Interviewer: This site on an HK97 gp10 family phage protein from Bacillota mixes oily side chains, charges and exposed backbone. How does a binder cover it while compensating polar groups for the water they lose?

The target is MADGFDFSEMEEFTRQLMDLAVQRMPRESKKFLRDEGNKLKKDTKAKAKQKVKKDKGIYQKSIKRGKVYKFNGNQLSIRTYSNAPHAHLIEHGHRIIGKDGSEHGFKQGEHVFEDSVREFHDKFISDVEDFVDEMLEQGLR

The starting 86-residue minibinder is MSLELLKRINRRLGEKFRPVKEKDGEAYRYFLVVNENGEIKLFILLARPYYDKKKGVLEDTIKIEEAEPNEEIKELVKEVIKEEEK

Backbone model:
């Protein structure tokens, strides 16, 4: 009684969602994550361009999207990263050292990545919810 | 059952149980799946967009897995169904 909520019309949906998690996940979820990774990369590059202006665009151009990857279980991930050698200094800041070795202050980090993901977070979550809603509404192919 | 009822249940679940944890950035727990004539099957979709400071990368992660519904979830589903029948 208390353990039974049975929705036979949704049994098909349950099988389709299991198929998504086990059999179709590599295709539909990979495409979704690639699209989201492109959005995050685009936002991150735009923020880099706004915040890091005097390096001839080297940092902005260094920002890349990785491939979708998967590990234990049904977890899928995609990365946005920078291959610039000084990316860490840009993000977190660095000491300003004079020619005599004395410290002349601290250059604050630009926080390009931290701000980008913070600003992207709600959009990504909403997109995931929309992805699930779309699957529910249209069914799986 | 209608697709509209299913979407309504999912919205109510997402609204009530959405913001569960914020350690290590923002982690969502999102529950989805109802079997109208069978049993309730709970699926959790976890979405974790965060900055990994050690690796210097942004991660967008999704994970979908089956879980057991607790009593709050069961009651919410029953409540939404009763609202539709009226």

Designer: Each candidate tests that by swapping binder residues in the working design, the best so far. All structures and outcomes here are computed, not measured.

Interviewer: Do tyrosine in place of Asn37 and valine in place of Glu59 at least match the starting design?

Designer: They are predicted to match it, and neither is kept. Position 37 loses target Phe7, while 59 gives up a hydrogen bond to target Tyr69 and a salt bridge to Arg79. Those contacts seem dispensable here.

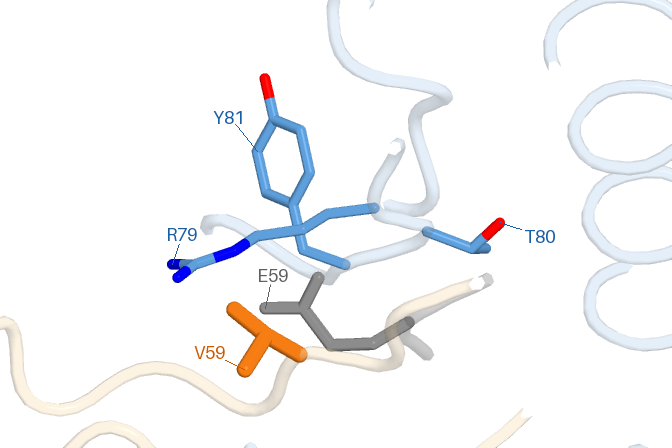
Valine (orange) in place of Glu59 (gray, overlaid), beside target Arg79 and Tyr81 (blue). Each close-up shows one of several predicted models, with close polar atoms joined by dashes; some don't hold up in repeat predictions, and the text doesn't count them.

Interviewer: Are leucine in place of Met1 and Ile64, aspartate in place of Lys41 and valine in place of Ile62 harmful or helpful?

Designer: Very harmful, by prediction. Ile62 originally contacts target Leu33 and Phe124. Valine might fill that space poorly, but without a reliable pose the cause stays uncertain.

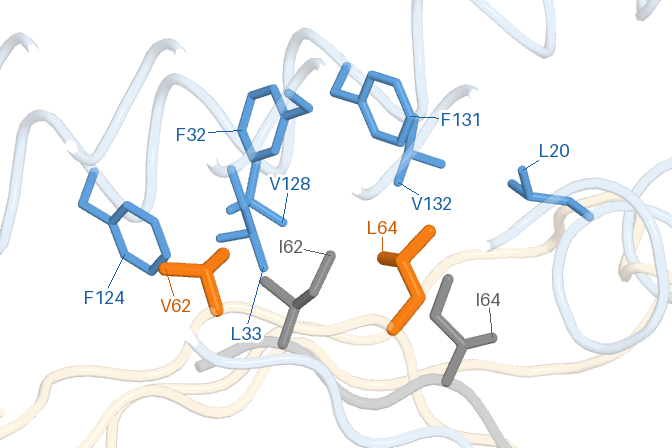
Valine and leucine in place of Ile62 and Ile64, on the earlier pose near target Leu33 and Phe124.

Interviewer: Do phenylalanine in place of Met1 and arginine in place of Asp60 weaken binding?

Designer: Yes, predicted binding is weaker. Asp60 lies against target Phe124, where a long, charged arginine may fit badly, though this candidate cannot be placed confidently.

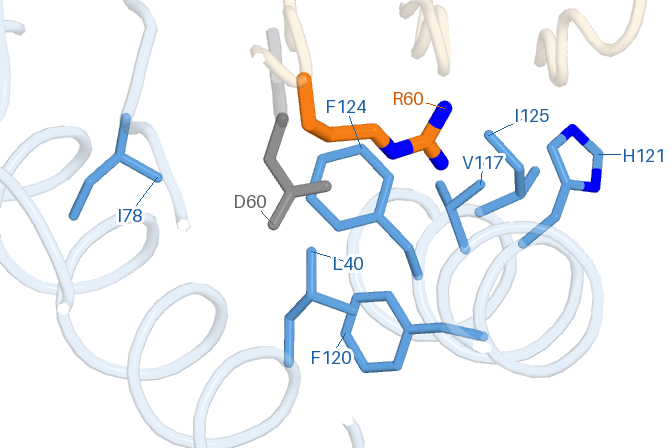
Arginine in place of Asp60, on the earlier pose near target Ile78 and Phe124.

Interviewer: Should we expect improvement from asparagine, methionine, phenylalanine and tryptophan in place of Glu26, Leu32, Leu58 and Glu59, respectively?

Designer: No, expect a decline. Leu58 normally nestles among target Leu40, Phe113 and Val117 and pairs with Thr80's backbone. The binder now docks differently, with Phe58 on target Arg15 and Trp59 on Glu12. Perhaps the rings are too bulky for the original arrangement.

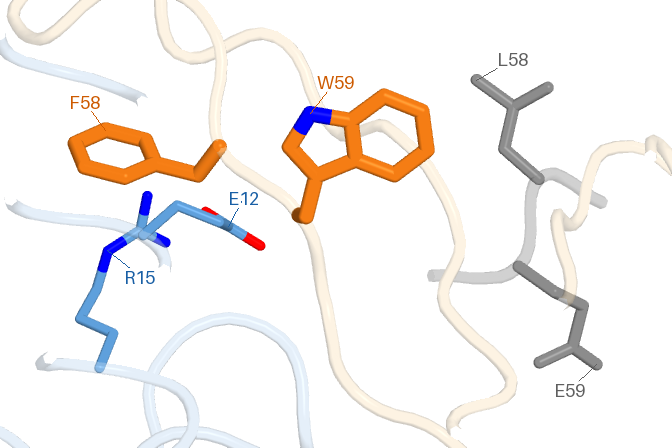
Phenylalanine and tryptophan in place of Leu58 and Glu59, overlaid near target Glu12 and Arg15.

Interviewer: Does isoleucine in place of Asp60 strengthen, weaken or preserve binding?

Designer: It strengthens it, by this estimate, and joins the working design. The pose shifts, but position 60 keeps its backbone bond to target Ile78 and its contact with Phe124, adding packing against Leu33, Glu36, Leu40, Ile78 and Phe120. Burying a carboxylate is costly, so this mostly oily pocket probably prefers hydrocarbon.

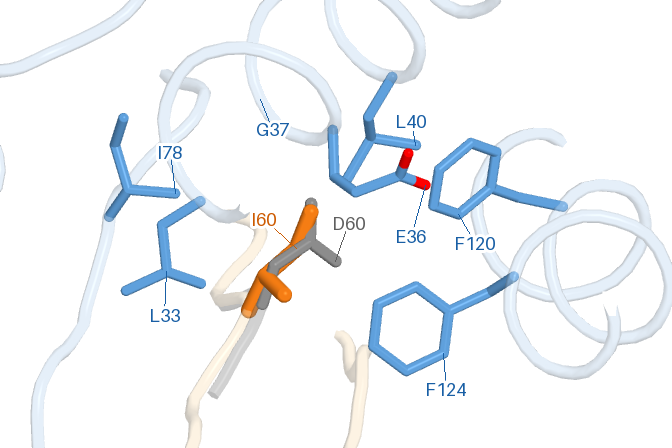
Isoleucine in place of Asp60, among target Leu33, Leu40, Ile78 and Phe124.

Interviewer: Do tyrosine in place of Asn10, asparagine in place of Glu59 and leucine in place of Tyr50 and Ile60 clear the new bar?

Designer: No, they are predicted to fall short. Leu60 misses target Leu33, Asn59 lacks the Arg79 salt bridge, and Tyr10 leaves target Leu136. Side-chain shape may matter at 60, but that swap isn't isolated.

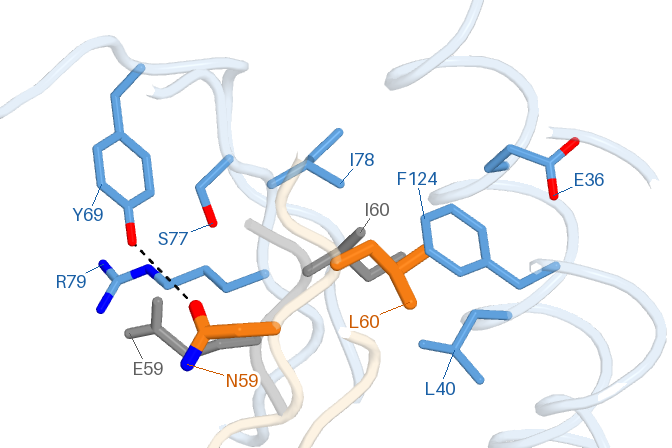
Leucine and asparagine in place of Ile60 and Glu59, near target Leu40, Tyr69 and Ile78.

Interviewer: Do serine in place of Glu36 and aspartate in place of Ile60 help or harm?

Designer: They do great harm in the model. The binder's strand slides, so position 60 pairs with target Thr80 instead of Ile78, while Ser36 loses target Thr14. This suggests isoleucine helps hold the strands aligned.

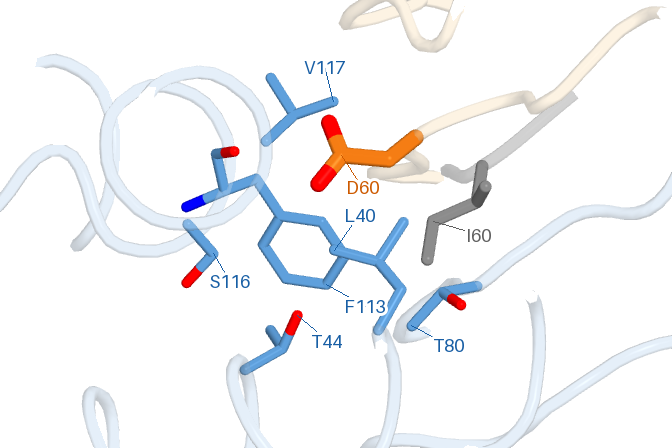
Aspartate in place of Ile60, overlaid near target Thr80, Phe113 and Val117.

Interviewer: Is binding weaker with tryptophan, glutamine, arginine and tyrosine in place of Leu3, Val57, Leu58 and Glu59?

Designer: Yes, far weaker, as computed. In a shifted pose, Arg58 forms a salt bridge with target Glu91 but loses Leu40, Val117 and the Thr80 backbone bond. The new charge pair apparently cannot offset the combined losses.

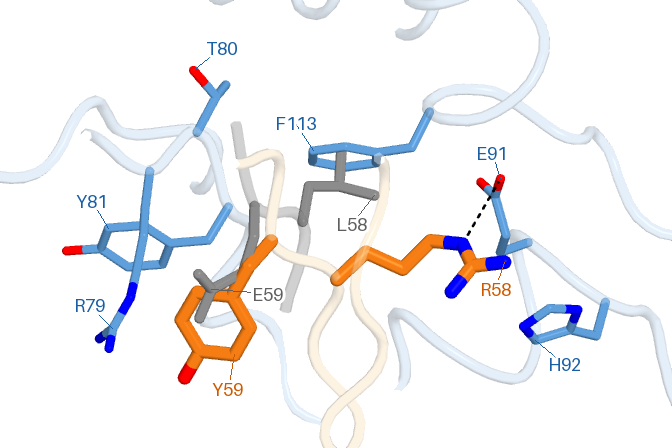
Arginine and tyrosine in place of Leu58 and Glu59, overlaid near target Arg79 and Glu91.

Interviewer: Would glutamine in place of Lys63 improve things?

Designer: Expect no meaningful change, so lysine stays. Glutamine keeps target Gln75 and loses Asn74, suggesting positive charge is optional here.

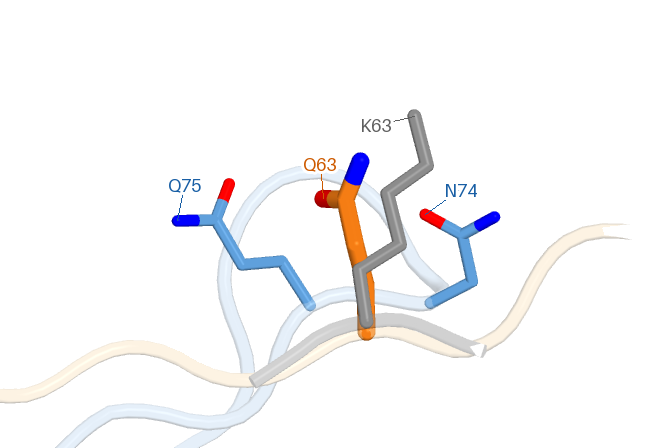
Glutamine in place of Lys63, beside target Asn74 and Gln75.

Interviewer: What is your estimate for tryptophan in place of Leu3 and threonine in place of Glu36?

Designer: Predicted binding is preserved, and neither is adopted. Trp3 loses target Glu137 but reaches Phe13, Leu17 and Leu20 and hydrogen-bonds to Gln16 and Gly139. Thr36 trades target Thr14 for Met18. Touching more need not improve a design.

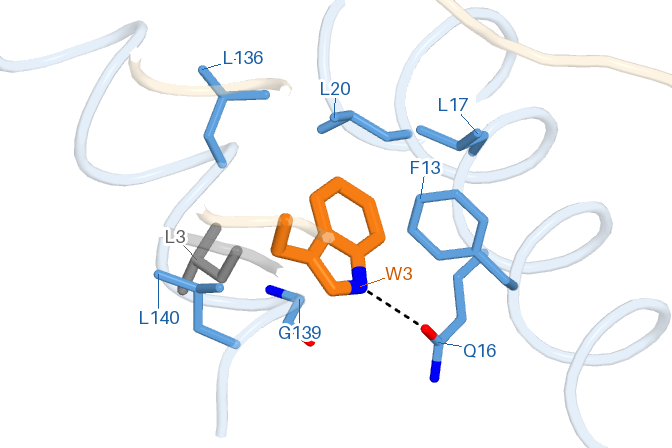
Tryptophan in place of Leu3, among target Phe13, Gln16 and Leu136.

Interviewer: Do phenylalanine, isoleucine, leucine and lysine in place of Tyr30, Val34, Pro49 and Thr61 measure up to the working design?

Designer: They are predicted to surpass it, and all carry forward. As the pose shifts, Phe30 gains target Ile125, Val128 and Glu129, and Ile34 moves from target Leu17 to Leu136 and Leu140. Leu49 covers target Val117, Phe120 and Phe124, as proline does, and Lys61 hydrogen-bonds to target Tyr69 and Ser77. Better coverage of oily helical surface is plausible, but no single swap earns the credit.

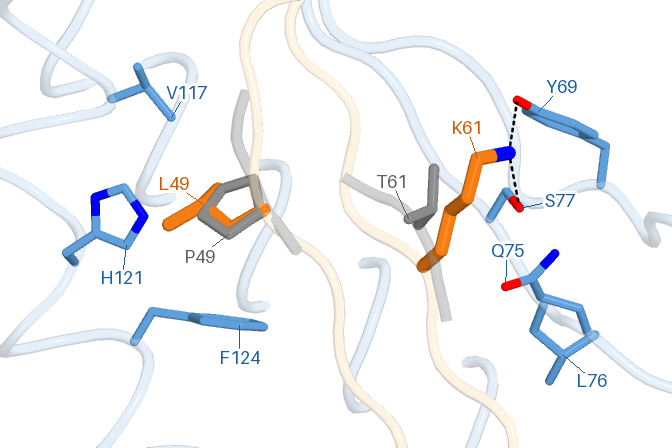
Leucine and lysine in place of Pro49 and Thr61, near target Tyr69, Ser77, Val117 and Phe124.

Interviewer: Is proline in place of Leu58 harmful or helpful?

Designer: Harmful, the prediction says. Proline keeps leucine's partners, but binder Tyr51 loses its packing and hydrogen bond with target His92, bonding to Glu91 instead. Proline's constrained backbone may distort the neighbouring strands.

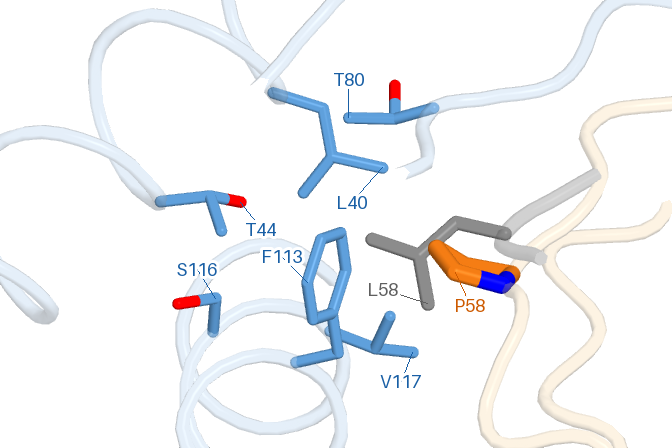
Proline in place of Leu58, among target Leu40, Thr80 and Phe113.

Interviewer: Do valine, leucine, glutamine and arginine in place of Arg29, Ile44, Tyr51 and Ile62 make a weaker binder?

Designer: Yes, a much weaker one in the model. Arg62 keeps its backbone bond to target Leu76 but leaves Phe32 and Leu33 for Ser29, and Gln51 loses target His92 and Glu114. Lost hydrophobic and aromatic packing seems likely to contribute, since the other positions make no lasting contact.

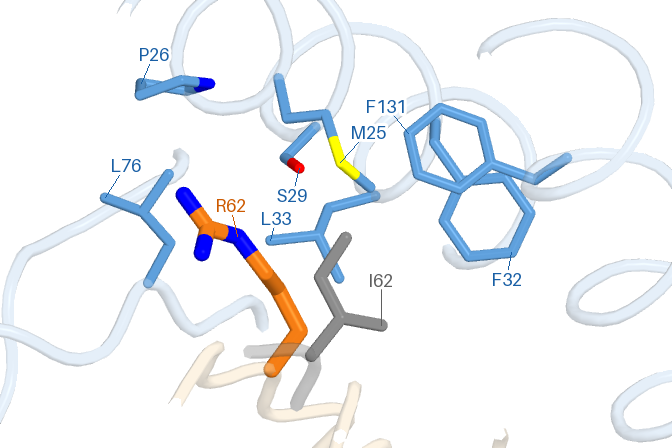
Arginine in place of Ile62, near target Ser29, Leu33 and Leu76.

Interviewer: Should arginine in place of both Asn35 and Lys63 improve the binder?

Designer: Yes, improvement is expected, and both are kept. The contacts don't explain it: the pose shifts, Arg35 has no stable partner, and Arg63 retains target Gln75 while losing Asn74.

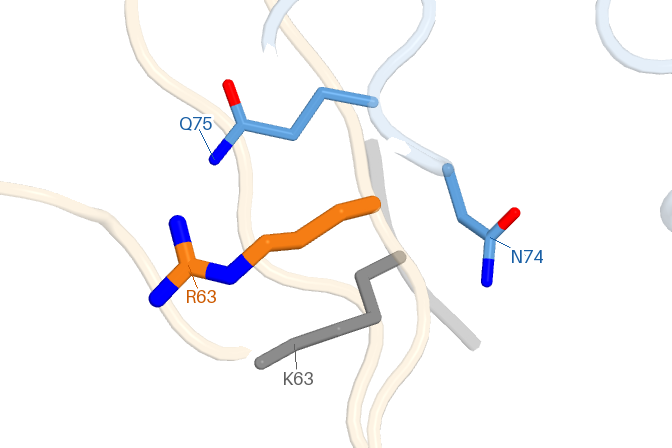
Arginine in place of Lys63, beside target Asn74 and Gln75.

Interviewer: How does binding fare with phenylalanine in place of Leu3 and Arg48, methionine in place of Arg18 and alanine in place of Ile34?

Designer: It weakens sharply, by this estimate. Phe3 keeps leucine's partners, but Met18 loses the salt bridge to target Glu129, and binder Arg11 loses its bridges to Glu129 and Asp130. Leaving that acidic patch unpaired may be the cost.

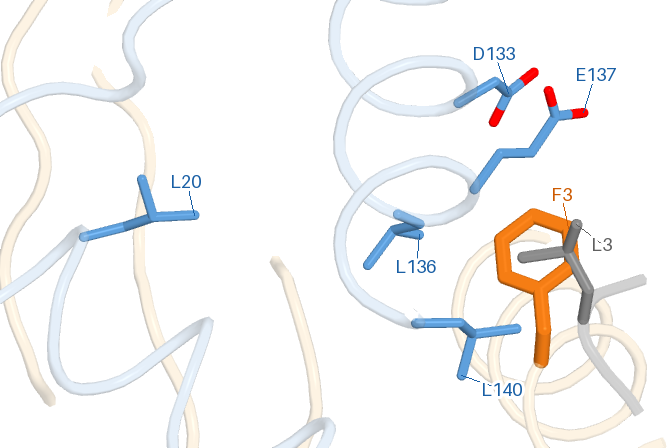
Phenylalanine in place of Leu3, against target Leu136, Glu137 and Leu140.

Interviewer: Do valine in place of Ile60 and serine in place of Lys61 clear the bar?

Designer: No, the prediction falls short. Smaller Val60 loses target Glu36, Leu40 and packing against Ile78, although the backbone bond survives. The pocket may be underfilled, but Ser61, now against target Gln75 and Ser77, could also contribute.

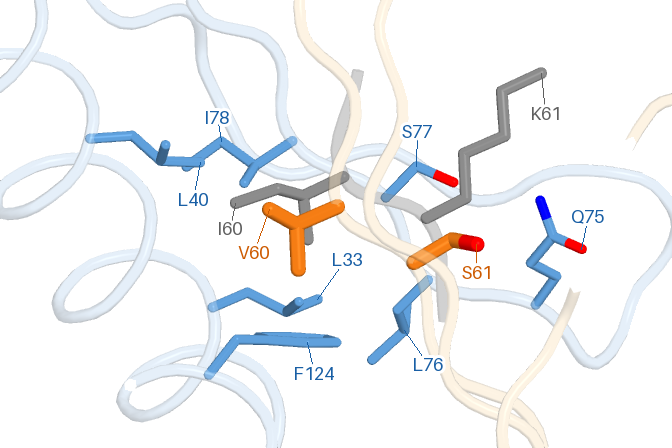
Valine and serine in place of Ile60 and Lys61, near target Leu33, Ser77 and Phe124.

Interviewer: Are valine in place of Ile9 and glutamine in place of Glu59 helpful or harmful?

Designer: Very harmful, as modelled. Gln59 keeps its bond to target Tyr69 but loses the Arg79 salt bridge. The binder's first helix shifts, with Val9 meeting target Phe5 and Phe13 and Leu3 leaving target Leu136 and Glu137. The earlier Val59 candidate tolerates losing that bridge, so charge alone is a doubtful explanation.

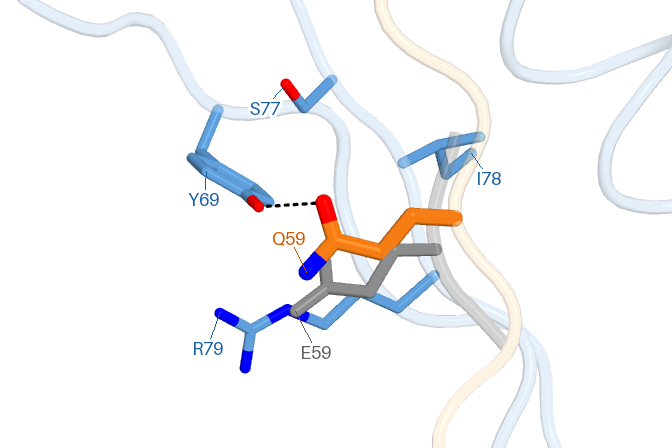
Glutamine in place of Glu59, near target Tyr69 and Arg79.

Interviewer: Which design comes out best?

Designer: The one carrying Phe30, Ile34, Arg35, Leu49, Ile60, Lys61 and Arg63. It is predicted to be far better than the start, with a confidently modelled interface.

Its sequence is MSLELLKRINRRLGEKFRPVKEKDGEAYRFFLVIRENGEIKLFILLARLYYDKKKGVLEIKIRIEEAEPNEEIKELVKEVIKEEEK

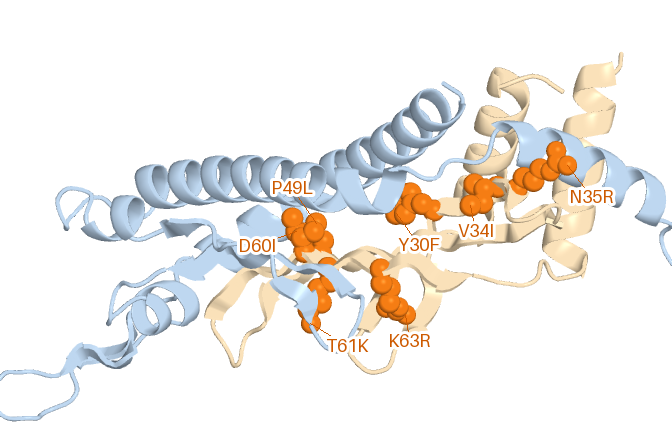
The final complex, with the target pale blue, the binder pale orange and changed side chains as orange spheres.

Interviewer: So what does this target want from a binder?

Designer: The predictions favor a strand whose positions 58, 60 and 62 pair with the backbone of target Thr80, Ile78 and Leu76 while burying leucine, isoleucine and isoleucine against the target's helices. The evidence is clearest for Ile60. Around that strand, they favor hydrophobic binder residues at 30 and 49, tyrosine at 51 beside target His92, and arginines at 11 and 18 facing the acidic patch around target Glu129.

They argue against proline at 58 and aspartate at 60. Less certainly, because the swaps come in groups, they also discourage arginine at any of the three buried strand positions, phenylalanine at 58, leucine at 60, and shortening either isoleucine to valine.